# Editing a minibinder for a DUF4926 domain-containing protein from Cyanophyceae

Target sequence: MNETIKLLDVVALTEDLPEVNLYRGQVGTIVEILAGGKAFEVEFCDPSGRTYESLGLQPEQFIVLYFAPVSRAYSSFQVNEPR

Starting binder: LKWYVRVLIRFGKRFLALSPEEIRGYSPSDLRDIIEKFEMAQVFVEEEDREEYLEVKRRVRAVVELFLQ

Folding the sequences together gives this model.
Amino acid sequence: MNETIKLLDVVALTEDLPEVNLYRGQVGTIVEILAGGKAFEVEFCDPSGRTYESLGLQPEQFIVLYFAPVSRAYSSFQVNEPR
Amino acid sequence: LKWYVRVLIRFGKRFLALSPEEIRGYSPSDLRDIIEKFEMAQVFVEEEDREEYLEVKRRVRAVVELFLQ
């Protein structure tokens, strides 16, 4: 089975969690897999990398972000661009 | 992504402090994912974090490889 949620994946909240001062769009990192893969510990960090919140979340509460370049059309040497 | 490199350093130090029993709690797939993330993120490492990052990565890799044998 393909696993789409992995340790150290970067994620963003899809809902507000005002009780812990977190809101939709805030970005965190998966640091532990819990409940046999049914929940995930997510650390939320400031821009300097300091953790300001950490809690267990379910997959429905976040989306995985992909921030590495997509290779399809990103390289200037790719033959798929007319030259 | 300076912040992500620092998250990885902190995660790695915590990982290295785990007992053998705690490390055994990770699946082989999880252990491989840890190394893959450290390798991918190396491109984001700025000079001020480079020495610490490479040392943590080296130690994490050694532990992971030991438990994947």

All structures here are models, and the effects on binding are computed estimates that no experiment has tested.

## 1. Y4M and I34W

Q: Tell me if the binder edits Y4M and I34W compromise binding.

A: Yes, predicted binding is severely compromised. In the binder's first helix, Y4 hydrogen-bonds to the backbone of target L8 and rests against target V10 and F67. In its third helix, I34 meets target L7 and L8. The edited binder cannot be placed reliably, so either edit could be responsible. The starting binder remains the parent sequence, the best design so far and the basis for each step.

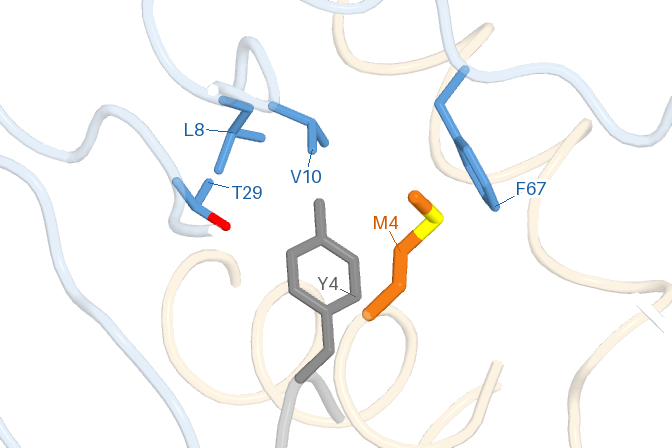
Y4M beside target L8, V10, T29 and F67, with the old side chain gray, the new one orange and target residues blue. Throughout, dashed lines are the polar contacts of just the one model drawn; the text counts only contacts that most of the models share.

## 2. Y4I

Q: If Y4I were the only difference from the parent sequence, would binding remain the same?

A: No, it is predicted to fall sharply. Isoleucine still reaches target V10 and F67, but it has no hydroxyl, and the hydrogen bond to target L8 disappears. Binder L1 also leaves target F67. Hydrophobic contact alone seems insufficient at position 4, and the edit is dropped.

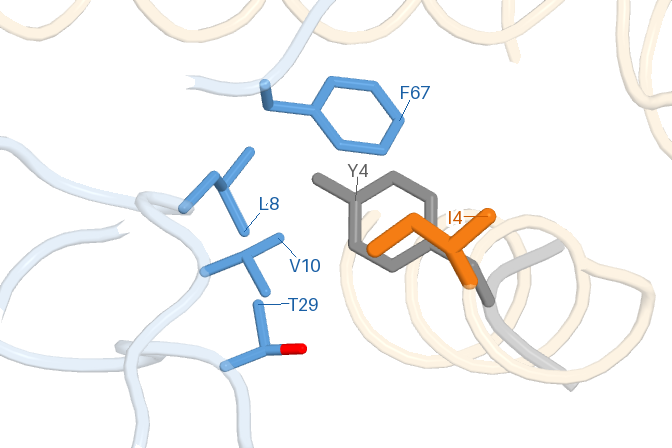
Y4I with target L8, V10, T29 and F67.

## 3. D30L and M40W

Q: Briefly: D30L with M40W, and binding?

A: The pair impairs predicted binding and is discarded. Both sit in the third helix. Position 30 trades target L7 for target I33, while W40 keeps methionine's contact with target F67 and adds target A68. Elsewhere, binder V7 loses target C45. Larger hydrophobic side chains bring no net benefit here, though their separate effects are unknown.

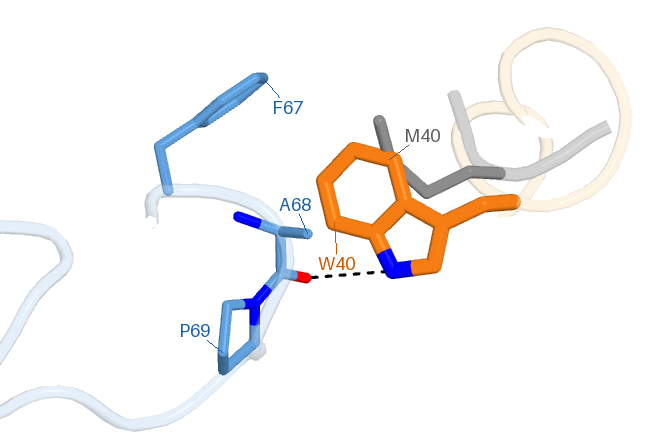
M40W with target F67, A68 and P69.

## 4. I34E

Q: I wonder if you could help me understand the effect of I34E on how well the binder recognises the target.

A: Recognition suffers badly in the prediction, so I34 stays. Isoleucine lies against target L7 and L8, whereas the glutamate variant finds no dependable binding position. The likely reason is the cost of burying a charge against leucines.

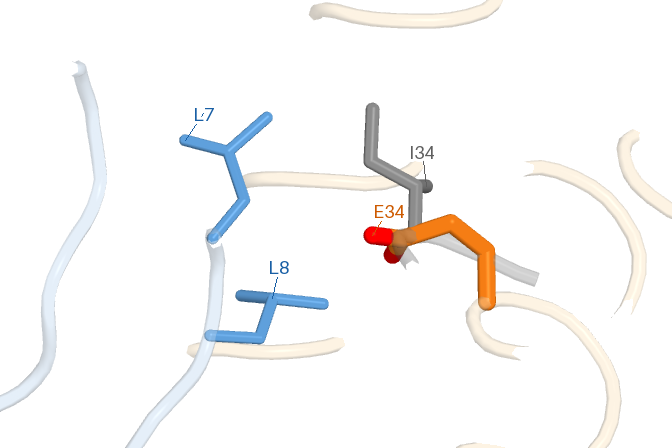
I34E with target L7 and L8.

## 5. Y4L and D33F

Q: What's the effect of Y4L with D33F on binding to the target?

A: Negative, and strongly so in the model. L4 keeps target V10 and F67 but loses the backbone hydrogen bond. F33, in the third helix, touches target K6 as aspartate did, without the complementary charge. The result echoes Y4I, although D33F may contribute. Neither edit is kept.

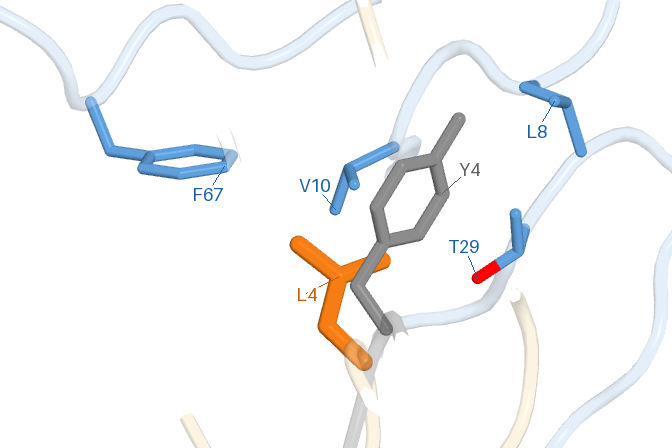
Y4L with target L8, V10, T29 and F67.

## 6. Y4D and L8W

Q: Tell me if Y4D and L8W compromise binding.

A: Yes, the predicted loss is large, and both are dropped. Binder L8, in the first helix, normally meets the target's own L8, but this variant has no trustworthy arrangement on the target. Aspartate may suit tyrosine's hydrophobic surroundings poorly, and tryptophan may crowd its site. This step cannot separate the two.

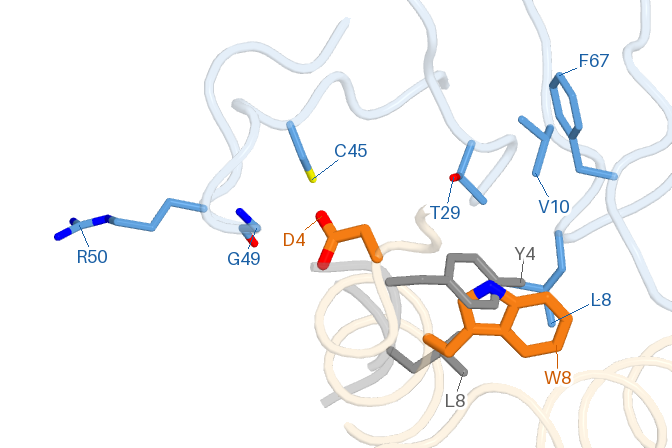
Y4D and L8W amid target L8, V10, T29, C45 and F67.

## 7. K37L

Q: If K37L were the only difference from the parent sequence, would binding remain the same?

A: No, it is expected to decrease greatly. K37, in the third helix, touches target L8 and forms a salt bridge with target D9, despite lying near the positive target K6. Leucine keeps only the L8 contact. Binder D33 also loses target K6, and binder M40 and F44 lose target F67. The salt bridge may help seat the whole helix, and K37 stays.

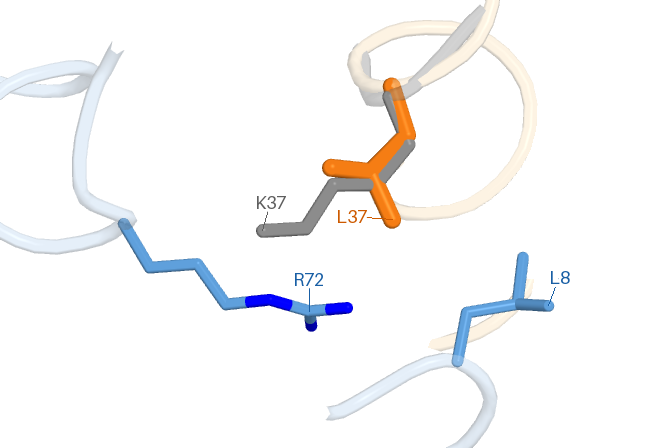
K37L with target L8 and R72, the old binder overlaid on the new pose.

## 8. R10W

Q: Briefly: R10W and binding?

A: It impairs binding in the model and is set aside. From the first helix, R10 makes a salt bridge with target E43 and hydrogen bonds to target T51 and the backbone of target G49. Tryptophan exchanges these for packing against target V31 and E43, while binder M40 loses target F67. This polar patch apparently suits arginine's charge and hydrogen-bond donors better.

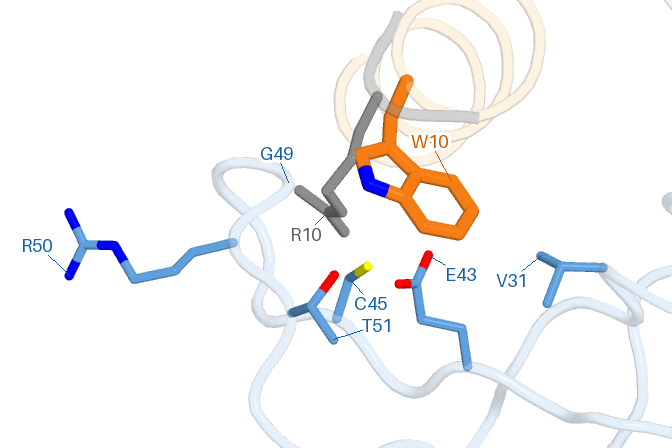
R10W with target V31, E43, G49 and T51.

## 9. L1I and K37S

Q: I wonder if you could help me understand the effect of L1I with K37S on how well the binder recognises the target.

A: Predicted recognition suffers, so neither is retained. At the binder's N-terminus, isoleucine only grazes target F67, which leucine rested against. S37 touches target L8 but loses the salt bridge to target D9. That fits the lesson of K37L, though L1I may share the blame.

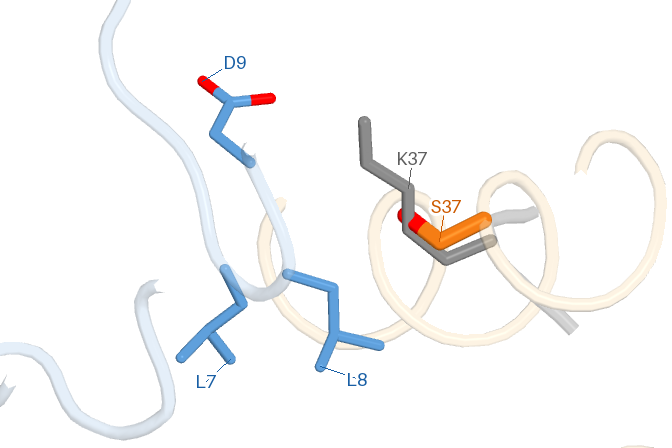
K37S with target L7, L8 and D9.

## 10. R6Y and F11W

Q: What's the effect of R6Y with F11W on binding to the target?

A: Neutral, approximately, in the prediction. Both lie in the first helix. Y6 gives up arginine's hydrogen bond to the backbone of target S48 and leans on target G49. W11 keeps phenylalanine's contacts with target L8 and V31, adds target L7 and hydrogen-bonds to the V31 backbone. A loss and a gain may be cancelling. The parent sequence is unchanged.

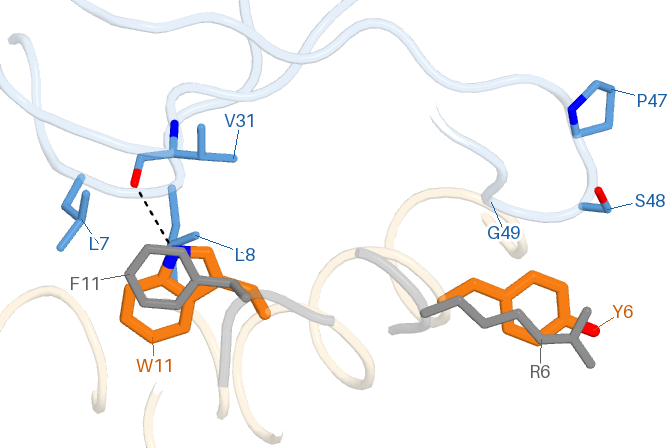
F11W and R6Y with target L7, L8, V31, S48 and G49.

## 11. R6Y

Q: Tell me if R6Y alone compromises binding.

A: Yes, modelled binding is compromised, and R6 stays. Tyrosine merely brushes target S48 and G49, with nothing to replace the backbone hydrogen bond. Since the pair in step 10 held level, F11W appears to have compensated there.

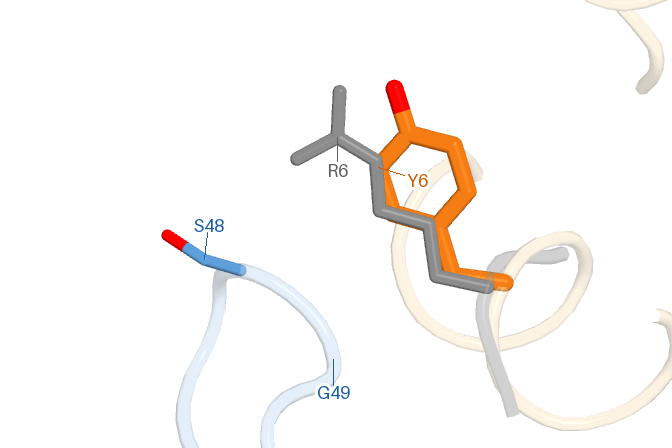
R6Y with target S48 and G49.

## 12. F11L

Q: If F11L were the only difference from the parent sequence, would binding remain the same?

A: No, a steep decrease is predicted, and the edit is dropped. Leucine still touches target L8 and V31, but the surrounding contacts shift. Binder R6 loses its bond to target S48 and binder M40 leaves target F67, while binder V7 gains target G49 and binder E36 pairs with target K6. Phenylalanine's ring may help hold the binder in register.

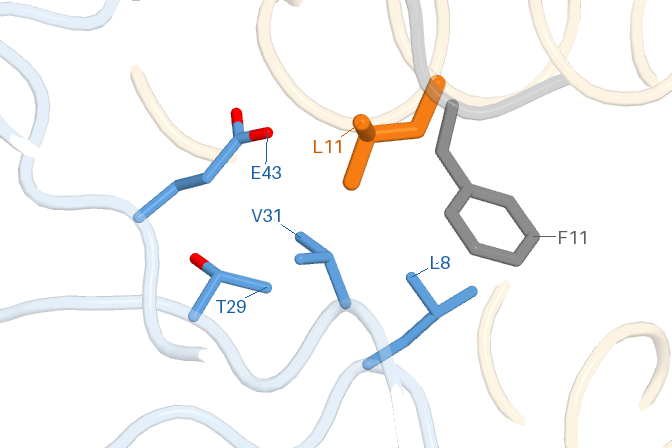
F11L with target L8, T29, V31 and E43.

## 13. F11V and Y26L

Q: Briefly: F11V with Y26L, and binding?

A: Together they impair computed binding, and neither is kept. V11 touches target L7, L8 and V31, while the binder's loop residue 26 loses its hold on target L7. Binder S29 gains a hydrogen bond to target K6, but binder D33 approaches the like-charged target D9. The decline is milder than with F11L, so size at position 11 cannot be the whole explanation.

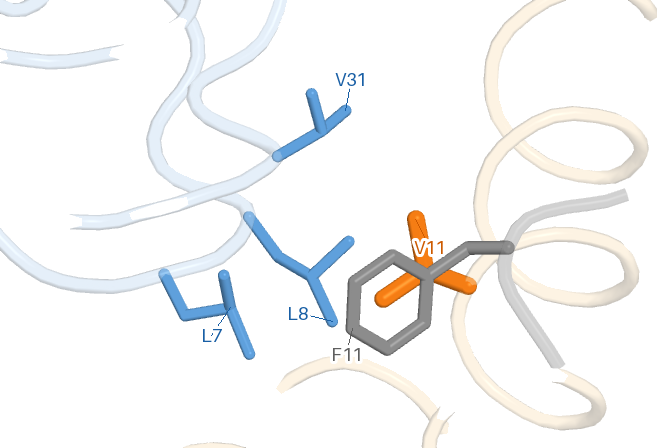
F11V with target L7, L8 and V31.

## 14. R14K and D30N

Q: I wonder if you could help me understand the effect of R14K with D30N on how well the binder recognises the target.

A: Recognition is predicted to improve, and both edits enter the parent sequence. In the first helix, K14 loses arginine's salt bridge to target E43 and has no stable partner. N30 leaves target L7 and just skims target I33. Binder K37 no longer sits near target K6, but that also happened in steps that fared poorly. The contacts do not explain the gain, and neither edit can be credited alone.

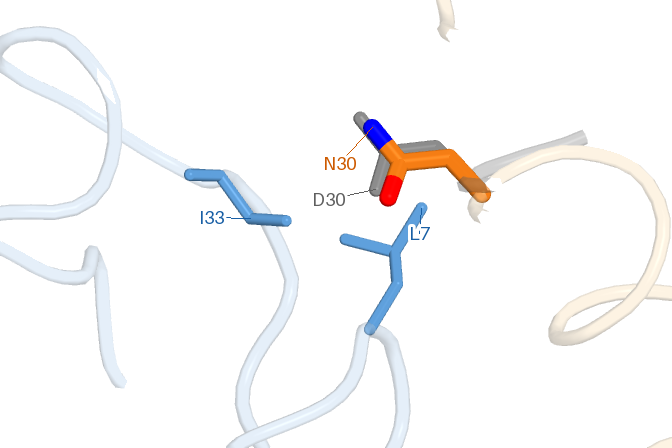
D30N with target L7 and I33.

## 15. L8F

Q: What's the effect of L8F on binding to the target?

A: Positive, according to the model, and L8F joins the parent sequence. Binder position 8 meets target L8 both before and after. With no new partner, a plausible explanation is that the broader ring covers this hydrophobic side chain more fully.

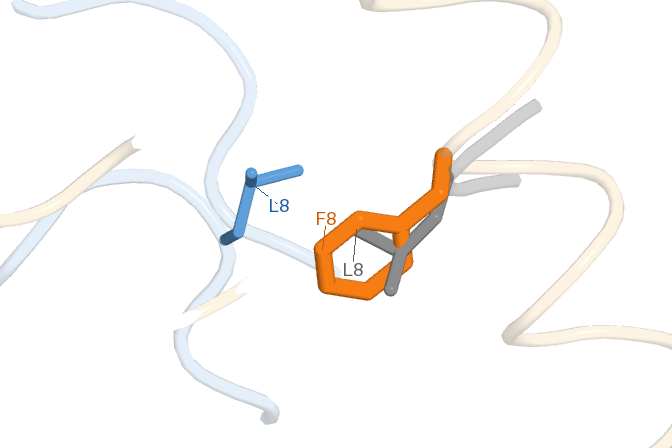
Binder edit L8F beside the target's own L8.

## 16. W3F and F11H

Q: Tell me if W3F and F11H compromise binding.

A: Yes, drastically in the prediction, so both are discarded. In the parent sequence, W3 in the first helix lies against target V10, V27 and P47, and F11 against target L7, L8 and V31. The variant's placement is uncertain. A smaller ring at 3 or a more polar one at 11 could each weaken hydrophobic packing.

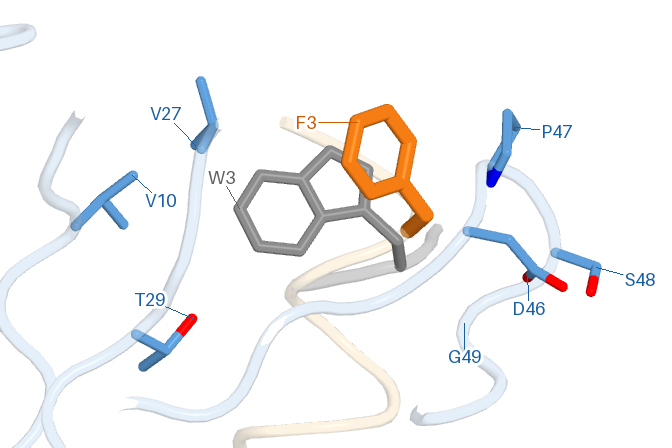
W3F with target V10, V27, T29 and P47.

## 17. L1M and F67L

Q: If the binder edits L1M and F67L were the only differences from the parent sequence, would binding remain the same?

A: No, it is predicted to increase, and both are carried forward. M1 rests on target F67, as leucine did. The binder's own position 67, in its fourth helix, makes no lasting target contact either way. Flexible methionine might fit better, or L67 might affect the binder's fold, but the contacts do not settle it.

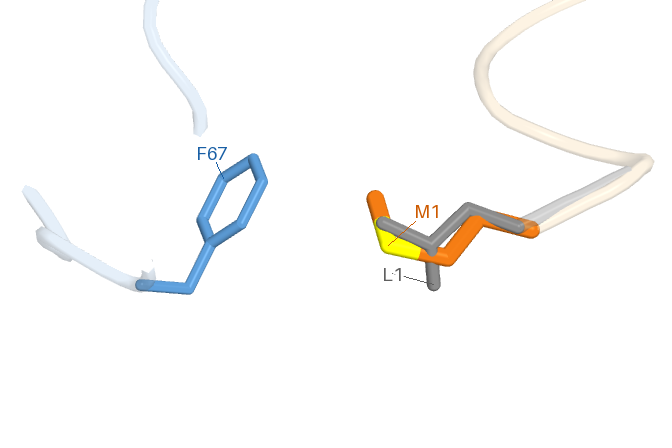
L1M with target F67.

## 18. F11L

Q: Briefly: F11L in the present parent sequence, and binding?

A: It impairs predicted binding severely, and F11 stays. Phenylalanine spans target L7, L8 and V31, whereas the leucine variant has no convincing binding mode. Even with F8 nearby, leucine seems a poor substitute for this ring.

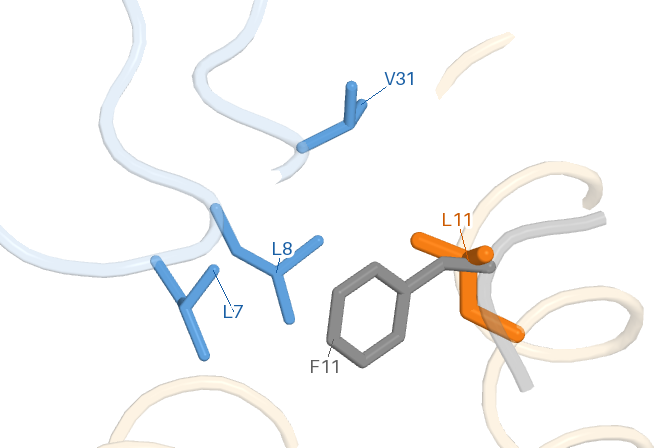
F11L with target L7, L8 and V31.

## 19. F11W and F44H

Q: I wonder if you could help me understand the effect of F11W with F44H on how well the binder recognises the target.

A: Recognition suffers in the model, and the parent sequence stands. W11 again hydrogen-bonds to the backbone of target V31 and keeps target L8, but loses target L7. In the third helix, H44 scarcely reaches target F67, which F44 lay against, and binder Y4 loses that residue too. Weaker packing around target F67 is a possible cause, though neither edit is isolated here.

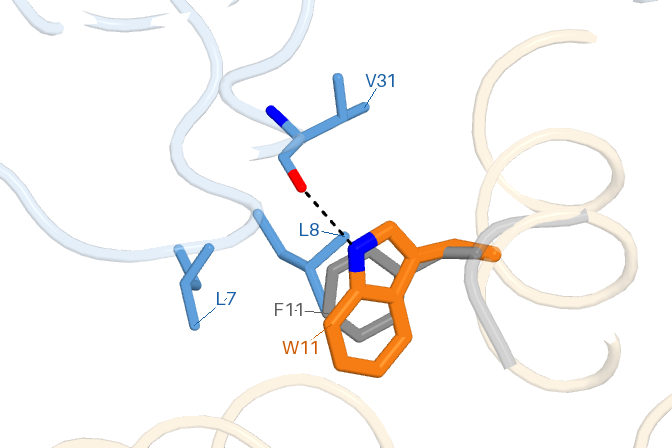
F11W with target L7, L8 and V31.

## What this target wants

The best design carries L1M, L8F, R14K, D30N and F67L. It is predicted to bind far better than the starting binder, and its interface is modelled with confidence.

Final binder: MKWYVRVFIRFGKKFLALSPEEIRGYSPSNLRDIIEKFEMAQVFVEEEDREEYLEVKRRVRAVVELLLQ

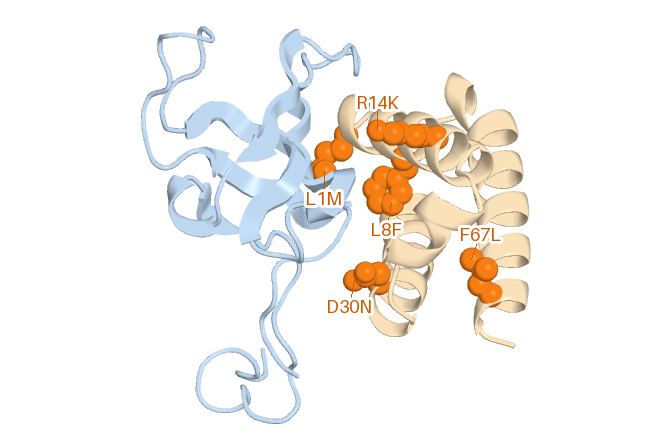
The final complex, with the target pale blue, the binder pale orange and side chains that differ from the start as orange spheres.

The predictions favor aromatic residues along the binder's first helix. Y4 combines packing with a hydrogen bond to the backbone of target L8, F8 covers that leucine, and F11 spans target L7, L8 and V31. Tryptophan may also serve at 11, though the evidence is mixed. W3 meets target V10, V27 and P47, but was never edited alone.

Hydrophobic side chains complete this surface in the final model: binder Y26 and I34 on target L7, binder F38 on target L8, and binder M1 and F44 on target F67.

Around it, the predictions favor positive side chains with specific partners: binder R6 with the backbone of target S48, R10 with target E43, G49 and T51, and K37 with target D9. Binder K14 pairs with target E32 in the final model, although its own contribution is unknown.

The predictions argue against aliphatic replacements for Y4, leucine at 11, a negative charge at 34, and trading the polar bonds of R6, R10 or K37 for hydrophobic bulk.